Scientist: Here are the two sequences, each numbered sequentially along its own chain rather than by an antibody scheme.
Target, a transglycosylase SLT domain protein from Candidatus Atribacteria bacterium RBG_16_35_8: MIFNYLQDNYPLEELPLELWEHLYPAYFEDMIREYALKYEIDPLLALAMIREESRFNAWNESVAGARGLMQIIFSTGEWIAQKLNFEDFNDEMLFSPEVNINLGCWYINYLKERFSNDLILIISGYNAGPGTTSKWLEQYDRSDLDNFVENIPYSETREHIKKVIKSYQMYKRLAQVLSKG
Starting binder, a nanobody: QVQLQESGGGLVQAGGSLRLSCAASGRTFSDYNMGWFRQAPGKEREFVAAVSRTGLIRYYADSVKGRFTISRDNAKNTVFLQMNSLKPEDTAVYYCAGSKTSAVEDTPSKYDYWGKGTQVTVSS

Here is the predicted structure of the unmutated complex.
């Protein structure tokens, strides 16, 4: 309650570092950064995705069977493992932060290349699938991304895009605050 | 400081098998991702296989996939490379390497510690 008020009504640069770290944690930071850089994606985007997918709960499992920090379903994980020459992959490994971050960061880069580094389309592709995102692009004017998001038929995907973008912006602001420190 | 020592190399006929071992001395072996690299005469050092510190992630070069298996035993501070169906083009000095990076890497510049190497020669 009070933390939401502080975020909305207080200059974020003036918040104590401990409050920033509570609202926008960076668990697994070295691992996230190094896999993100290995696969040429922004580590702060990977952090934002993890925050919104699982709240850093490595044991999280959705009703649809998405597992771990970056909420990867087995069929997606298996496909990525094949692309990585990752031998002996099984679905229980998706609960390992090490495995989940590796696969998730690779997948973000795959989406980045498929959607020409368009942040909204990357997040949409991650949540709803790249094929589904491509079908939506055929139906809506991609030159107006605000209109594109508002016309996404899945309310979960619309809200997920907004949440990830907010978290990403907050992690970027935190990084600026820490660099001025 | 970690010191790495390879063993198990030698001469083998094509189609044969060898098992390389890499013993680590010093503390904190379980803190390192481990890799095998190889270098044939006149060629650059190339990636062969890597295994994460937990053993869960194992990568292979395309040229050895299905023939080589990397593994590690953290209790014995040892990493292994089982090489089956060997070909003359597998002839090289094989190096064990350790990395402090959190991600499992396939490039030599990401590895901090190197063994002295063991020769593998595959005759036709």
């Amino acid at each position: 309650m009070i933390f939401n008020y502080l975020q909305d009504n207080y200059p974020l640069e003036e918040l104590p570092l401990e409050l920033w770290e509570h609202l926008y944690p960076a668990y697994f930071e070295d691992m996230i950064r190094e896999y993100a850089l290995k696969y040429e994606i922004d580590p702060l985007l990977a952090l934002a995705m993890i925050r919104e997918e699982s709240r850093f709960n490595a044991w999280n499992e959705s009703v649809a069977g998405a597992r771990g920090l970056m909420q990867i379903i087995f069929s997606t994980g298996e496909w990525i493992a094949q692309k990585l020459n990752f031998e002996d992959f099984n679905d229980e490994m998706l609960f390992s932060p090490e495995v989940n971050i590796n696969l998730g960061c690779w997948y973000i880069n795959y989406l980045k290349e498929r959607f020409s580094n368009d942040l909204i389309l990357i997040i949409s592709g991650y949540n709803a699938g790249p094929g589904t995102t491509s079908k939506w692009l055929e139906q809506y004017d991609r030159s107006d991304l605000d209109n594109f998001v508002e016309n996404i038929p899945y309310s979960e995907t619309r809200e997920h895009i907004k949440k990830v973008i907010k978290s990403y912006q907050m992690y970027k602001r935190l990084a600026q605050v820490l660099s001025k420190g | 400081q970690v010191q790495l020592q390879e063993s198990g190399g030698g001469l083998v006929q094509a189609g044969g098998s060898l098992r390389l071992s890499c013993a680590a001395s010093g503390r904190t072996f379980s803190d390192y991702n481990m890799g095998w690299f190889r270098q044939a005469p006149g060629k650059e050092r190339e990636f062969v296989a890597a295994v994460s510190r937990t053993g869960l992630i194992r990568y292979y070069a395309d040229s050895v996939k299905g023939r080589f298996t990397i593994s590690r035993d953290n209790a014995k501070n040892t990493v292994f490379l089982q090489m089956n169906s060997l070909k003359p083009e597998d002839t090289a000095v094989y190096y064990c390497a350790g990395s402090k990076t959190s991600a499992v890497e396939d490039t030599p510049s990401k590895y901090d510690y190197w063994g002295k190497g063991t020769q593998v020669t595959v005759s036709s």
Where does the binder sit?

Colleague: On a mostly helical patch of the target. The binder's CDR3 lies near target D30, M31, E34, Y35 and K38. Its CDR2 and the framework just after it lie near target L84 to D88, M93, S96, E98, V99 and N102. The patch mixes acidic residues with greasy ones. Everything we discuss, structures and binding effects alike, is computed; none of it is a laboratory measurement.

Scientist: The first variant pairs Y59D in CDR2 with A103L in CDR3. What do the old residues do?

Colleague: Y59 hydrogen-bonds to target Y39 and N102 and packs against F86. A103 sits against target E34 and Y35, with a backbone hydrogen bond to E34. Predicted affinity falls sharply, and the starting design remains the running best. The model no longer places the binder with confidence, so there are no new contacts to read. Trading an aromatic ring for a negative charge and enlarging a small residue could each hurt; the pair doesn't say which does.

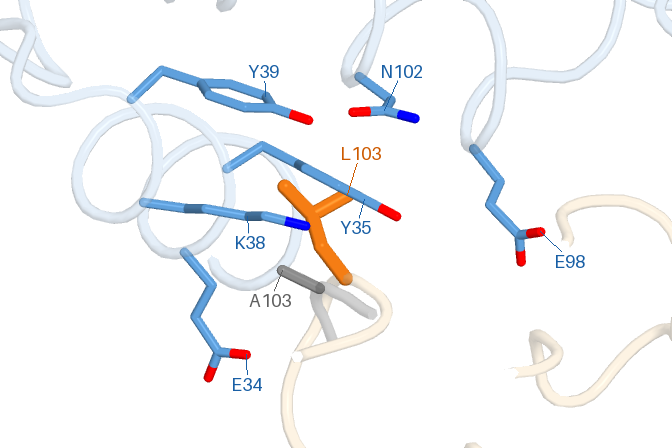
Close-up of A103L laid onto the earlier design's pose, with the old side chain gray, the new one orange, and target residues E34, Y35, K38, Y39, E98 and N102 blue. In every panel, a dashed line is a polar contact in that particular model; the discussion ignores those that don't recur across predictions.

Scientist: Next, Y32L in CDR1 with T101L in CDR3. Do those positions touch the target?

Colleague: Hardly. Y32 has no steady contact, and T101 only grazes target E34. Yet the pair is strongly favored by the calculation and becomes the running best. L101 now rests against E34, while neighboring S102 loses its own packing there. L32 still has no steady contact. More nonpolar surface at 101 may help, but the two mutations aren't separated.

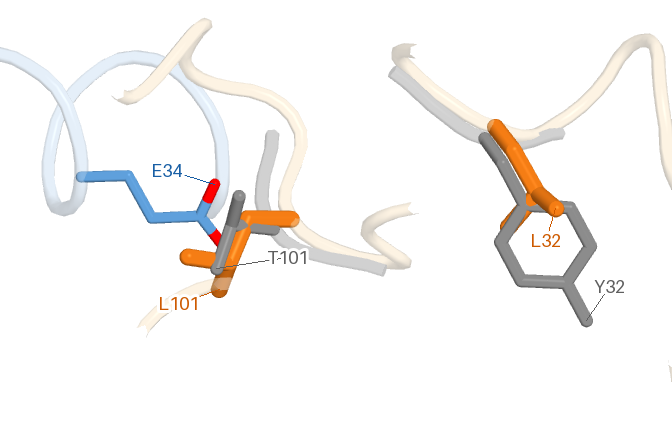
Close-up of T101L and Y32L, with target residue E34.

Scientist: Now T54S in CDR2, a single mutation. What does T54 contribute?

Colleague: It hydrogen-bonds to target E98 and packs against it. The swap is predicted to be neutral, so T54 stays. S54 keeps the hydrogen bond but loses the packing. Both side chains are small and carry a hydroxyl, which probably explains the tie.

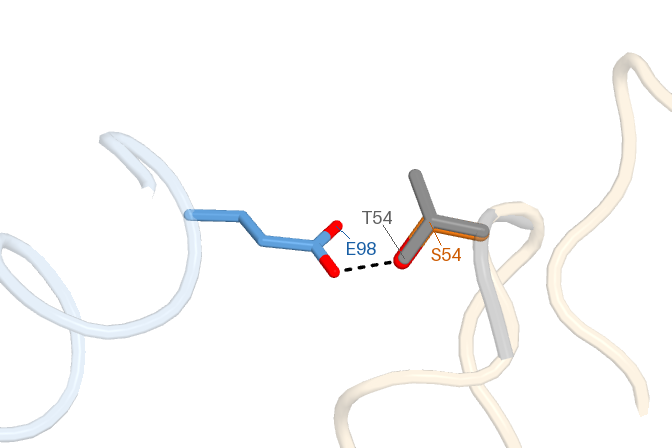
Close-up of T54S, with target residue E98.

Scientist: Then L56I in CDR2 together with L101Q in CDR3?

Colleague: L56 lightly brushes target F86, M93, S96, E98 and V99; L101 packs on E34. Predicted affinity falls, and neither mutation is kept. The contacts don't explain it: I56 packs on M93, E98 and V99, and Q101 still lies against E34. Glutamine is more polar than leucine, which may matter, but the blame can't be divided.

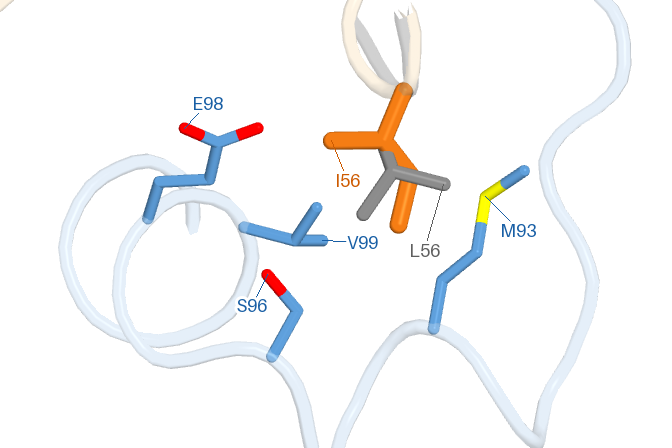
Close-up of L56I, with target residues M93, S96, E98 and V99.

Scientist: What about Y59N in CDR2 with S102Y in CDR3?

Colleague: In the running best, Y59 packs on target L84 and F86 and hydrogen-bonds to N102. S102 packs on M31, with a backbone hydrogen bond to E34. This variant is favored by the calculation, so both mutations carry forward. N59 does little more than skim K38, L84, N85 and F86, whereas Y102 spreads over D30, M31 and E34 and keeps the backbone bond. The larger aromatic surface at 102 plausibly outweighs what 59 gives up, though only the pair was tested.

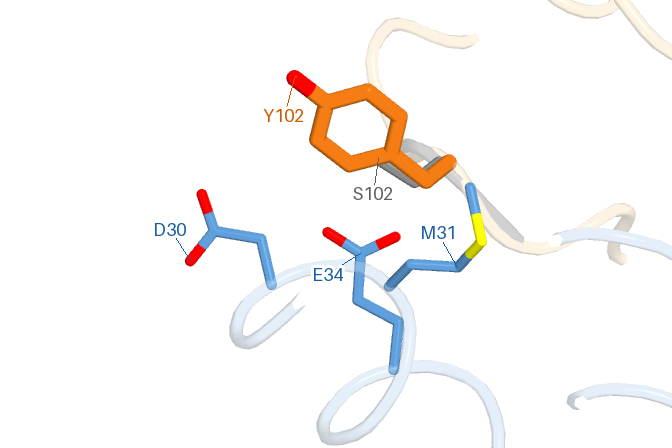
Close-up of S102Y, with target residues D30, M31 and E34.

Scientist: Back to position 56, alone this time: L56H.

Colleague: L56 now packs on target V99. The mutation is predicted to be strongly deleterious, and L56 stays. H56 merely grazes F86, M93, S96, E98 and V99. A more polar ring is probably a poor substitute for leucine beside a valine.

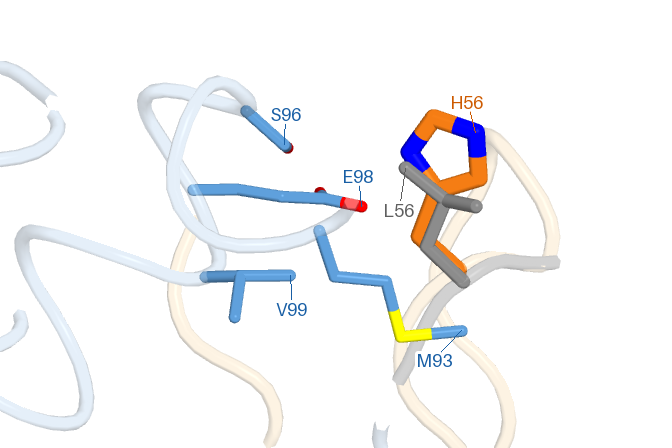
Close-up of L56H, with target residues M93, S96, E98 and V99.

Scientist: And L56I again, now with V104D in CDR3?

Colleague: L56 packs on V99, and V104 makes backbone hydrogen bonds to target Y35 and K38. Predicted affinity drops a long way, so the running best is unchanged. No trustworthy placement comes out. Aspartate puts a charge where a nonpolar side chain was, a possible cause, but L56I changes at the same time.

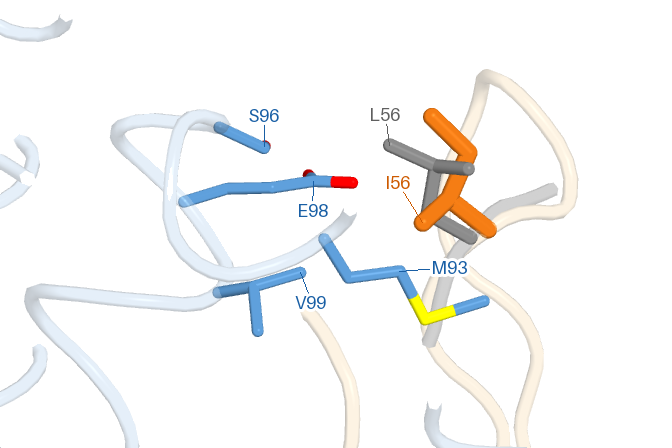
Close-up of L56I laid onto the earlier design's pose, with target residues M93, S96, E98 and V99.

Scientist: Suppose T54H and L56R go in together.

Colleague: That alters T54's hydrogen bond and packing at target E98, plus L56's packing on V99. The calculation strongly disfavors the pair, and both original residues remain. The binder's position becomes uncertain. Both newcomers are larger and L56R adds charge, so crowding or lost greasy contact is plausible; neither is isolated.

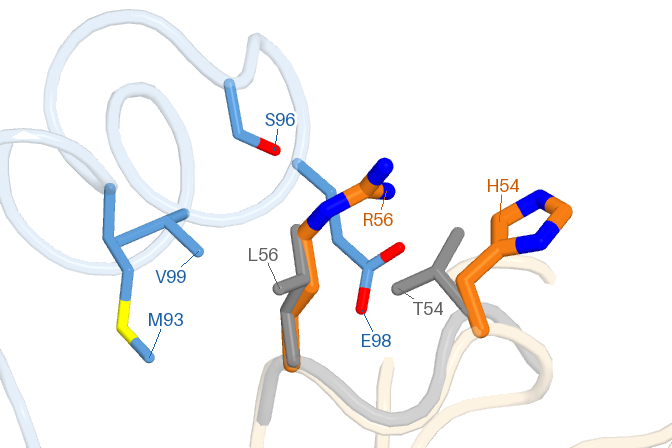
Close-up of L56R and T54H, with target residues M93, S96, E98 and V99.

Scientist: L56Y with R58F, then. What is R58 doing?

Colleague: It forms a salt bridge with target D88, packs on it, and shares a backbone-to-backbone hydrogen bond with E87. L56 still packs on V99. Predicted affinity falls steeply; nothing is carried forward. Confidence in the pose is lost as well. Phenylalanine cannot replace arginine's positive charge opposite D88, a likely part of the cost, though L56Y may share it.

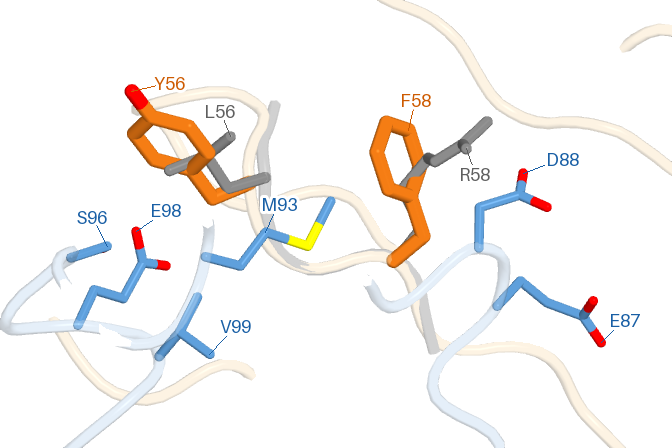
Close-up of L56Y and R58F, with target residues E87, D88, M93, S96, E98 and V99.

Scientist: Turn to CDR3 and a single mutation, Y102H.

Colleague: Y102 packs on target D30, M31 and E34, with its backbone bonded to E34. The change comes out level with the running best, so Y102 is retained. H102 keeps the backbone bond and the packing on D30 and M31, but not the packing on E34. Another flat aromatic ring seems an adequate stand-in.

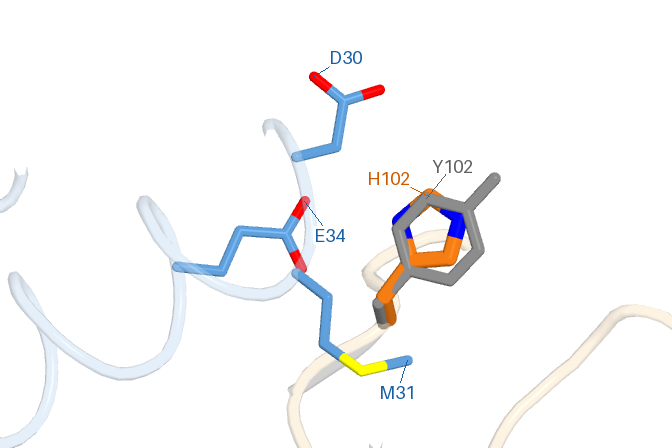
Close-up of Y102H, with target residues D30, M31 and E34.

Scientist: L56R with Y102L?

Colleague: The contacts at stake are L56 on target V99, and Y102 on D30, M31 and E34. Predicted affinity falls sharply, and neither mutation is adopted. The binder also settles into a different pose: R56 forms salt bridges with E87 and D88, while L102 moves to target L84, F86, N102 and L103, with a backbone hydrogen bond to Y39. Arginine's attraction to those acids may encourage the shift, but the pair leaves that open.

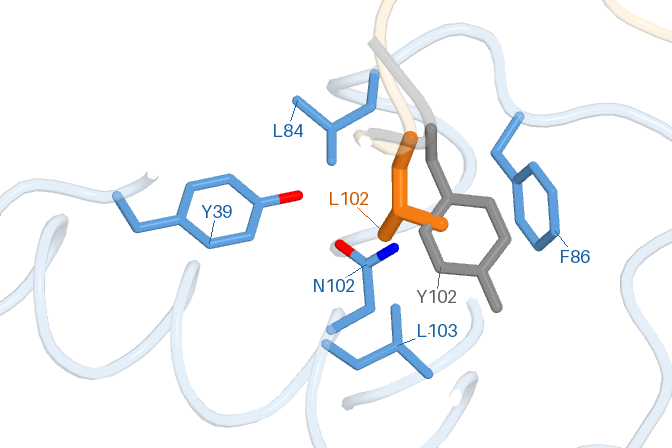
Close-up of Y102L, the old binder laid onto the new pose, with target residues Y39, L84, F86, N102 and L103.

Scientist: Position 56 once more, alone: L56F.

Colleague: Again it is L56's packing on target V99 that is in play. The mutation is strongly disfavored by the calculation, and leucine stays. F56 packs on S96 instead of V99, and binder Y60 loses a backbone-to-backbone hydrogen bond with target N85. The ring is nonpolar but bulkier, so size probably matters here as well as greasiness.

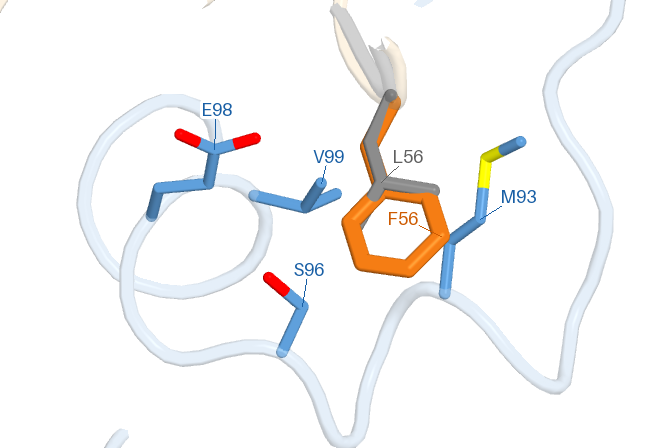
Close-up of L56F, with target residues M93, S96, E98 and V99.

Scientist: And T54N by itself?

Colleague: T54 still hydrogen-bonds to and packs on target E98. Predicted affinity falls by a large margin, so T54 holds. N54 keeps the hydrogen bond and loses the packing, just as the neutral T54S did. The listed contacts therefore don't explain the drop.

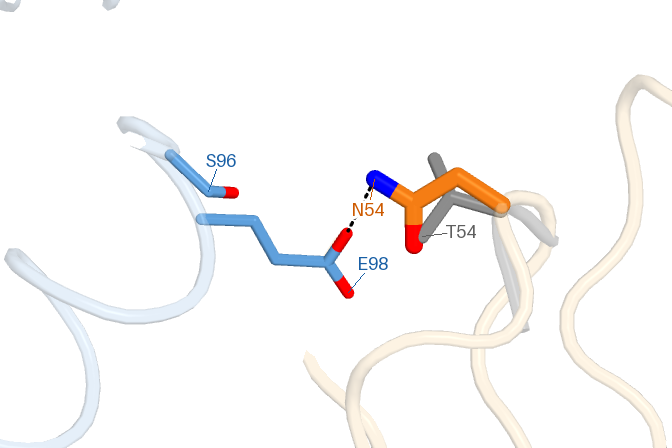
Close-up of T54N, with target residues S96 and E98.

Scientist: I57V and R58Y come as a pair. What do they put at risk?

Colleague: I57 packs on target F86, E98, V99 and N102; R58 has its salt bridge and packing at D88 and its backbone bond with E87. The result is strongly deleterious by prediction, and the running best stands. The model can't settle on a placement. Tyrosine lacks the positive charge that suits D88, which fits the drop, but the slightly smaller V57 could contribute.

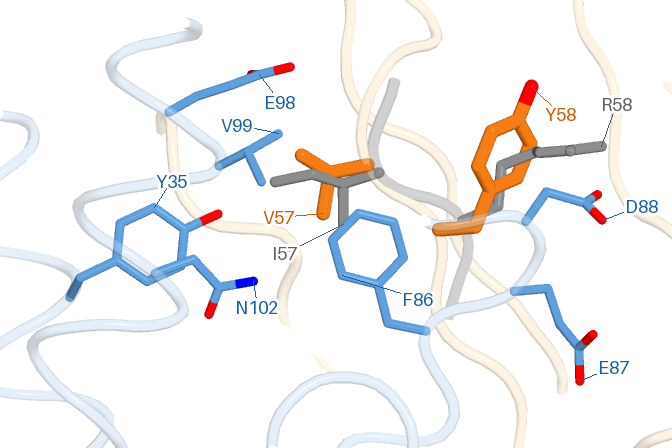
Close-up of I57V and R58Y laid onto the earlier design's pose, with target residues Y35, F86, E87, D88, E98, V99 and N102.

Scientist: A103K, on its own?

Colleague: A103 nestles against target E34 and Y35, with its backbone bonded to E34. Predicted affinity plunges, and alanine is kept. The pose can't be trusted. Since lysine's charge should attract E34, the likelier problem is the long side chain where a tiny one fits.

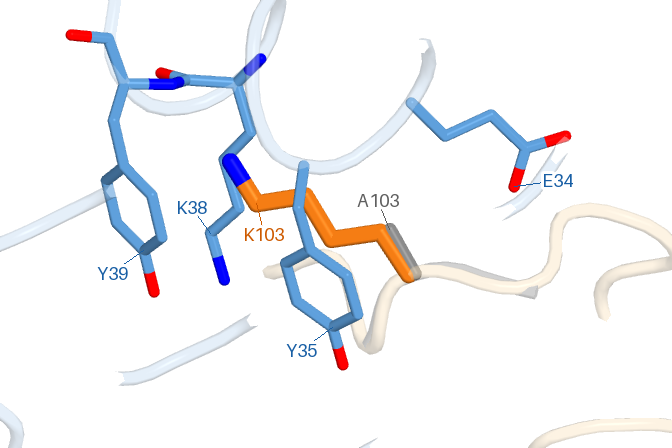
Close-up of A103K laid onto the earlier design's pose, with target residues E34, Y35, K38 and Y39.

Scientist: Now Y102L without any change at 56.

Colleague: Y102 starts from its packing on target D30, M31 and E34 and its backbone bond to E34. Predicted affinity rises, and L102 enters the running best. It packs on D30 and M31 and keeps the backbone bond, without the packing on E34. H102 made the same contacts for no gain, so leucine's nonpolar character beside M31 may be the difference. This also points to L56R, at least in that combination, as the trouble in the earlier pair.

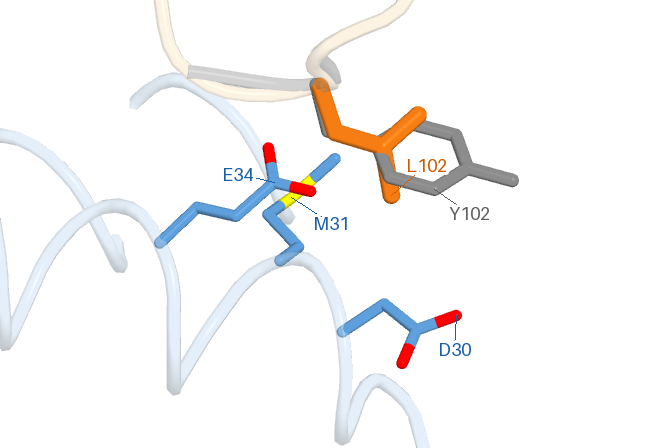
Close-up of Y102L, with target residues D30, M31 and E34.

Scientist: L56N with N59I?

Colleague: L56 packs on target V99, while N59 barely reaches K38, L84, N85 and F86. The pair is strongly disfavored, so both residues stay. No dependable pose emerges. Polar asparagine is an unlikely match for V99, though N59I can't be cleared.

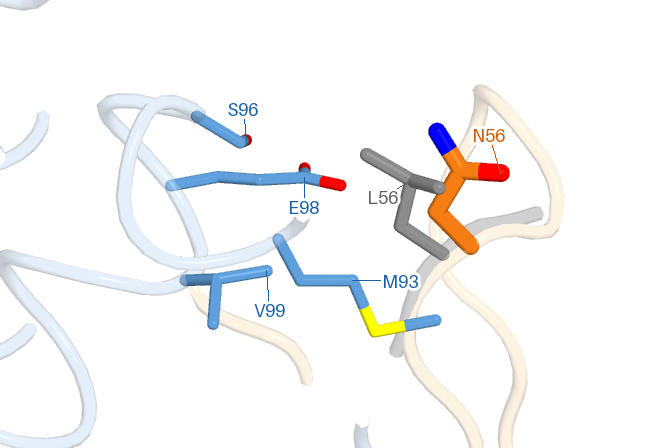
Close-up of L56N laid onto the earlier design's pose, with target residues M93, S96, E98 and V99.

Scientist: And N33T in CDR1 with L102S in CDR3?

Colleague: N33 has no steady target contact; L102 packs on D30 and M31, its backbone bonded to E34. Predicted affinity falls heavily, and neither mutation is kept. The placement is lost too. Serine gives up nonpolar surface near M31, but the starting design also had S102 and still held a pose, so that alone may not explain it.

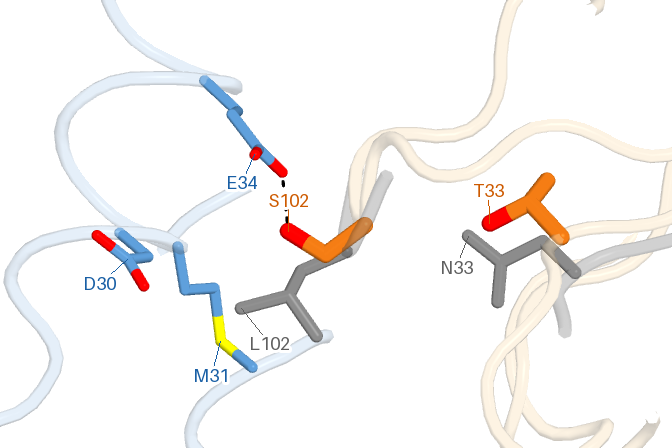
Close-up of L102S and N33T, with target residues D30, M31 and E34.

Scientist: So which design is the overall best?

Colleague: The running best after Y102L. It differs from the start by Y32L, Y59N, T101L and S102L, and its predicted affinity is far higher.
Final binder: QVQLQESGGGLVQAGGSLRLSCAASGRTFSDLNMGWFRQAPGKEREFVAAVSRTGLIRNYADSVKGRFTISRDNAKNTVFLQMNSLKPEDTAVYYCAGSKLLAVEDTPSKYDYWGKGTQVTVSS

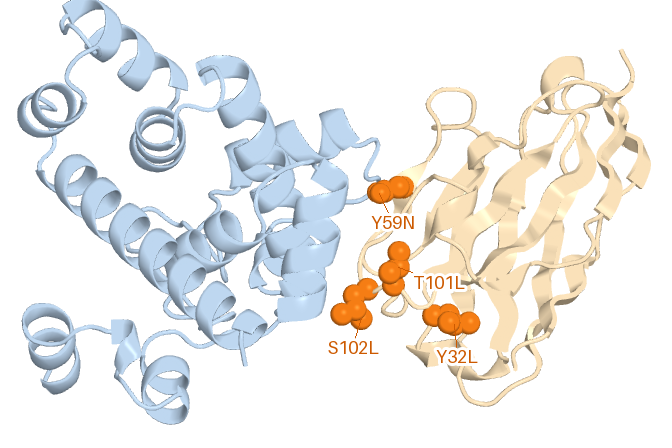
The whole final complex, target pale blue and binder pale orange, with the side chains that differ from the start as orange spheres.

Scientist: What does this target want from a binder, then?

Colleague: The predictions favor leucine at 56, against target V99. Histidine and phenylalanine each fail there alone, and isoleucine, arginine, tyrosine and asparagine appear only in losing pairs. At 54, beside E98, they favor a small hydroxyl residue: threonine and serine tie, while asparagine loses badly.

Scientist: And the charged part of the site?

Colleague: Keep arginine at 58 facing D88. Both uncharged aromatic replacements lose, though always with a partner mutation. I57 and V104 also look worth keeping, on similarly shared evidence. D62 and K65 contact N85 but were never varied.

Scientist: And CDR3?

Colleague: Keep 103 small, since lysine fails alone and leucine fails in a pair. At 102, near D30 and M31, leucine is favored over tyrosine, with histidine about level with tyrosine. Leucine at 101, against E34, arrived with Y32L, so its own share is unknown. Asparagine at 59 is acceptable alongside a larger 102, but its separate effect is untested. Above all, avoid polar, charged or bulky aromatic replacements at 56, and long side chains at 103.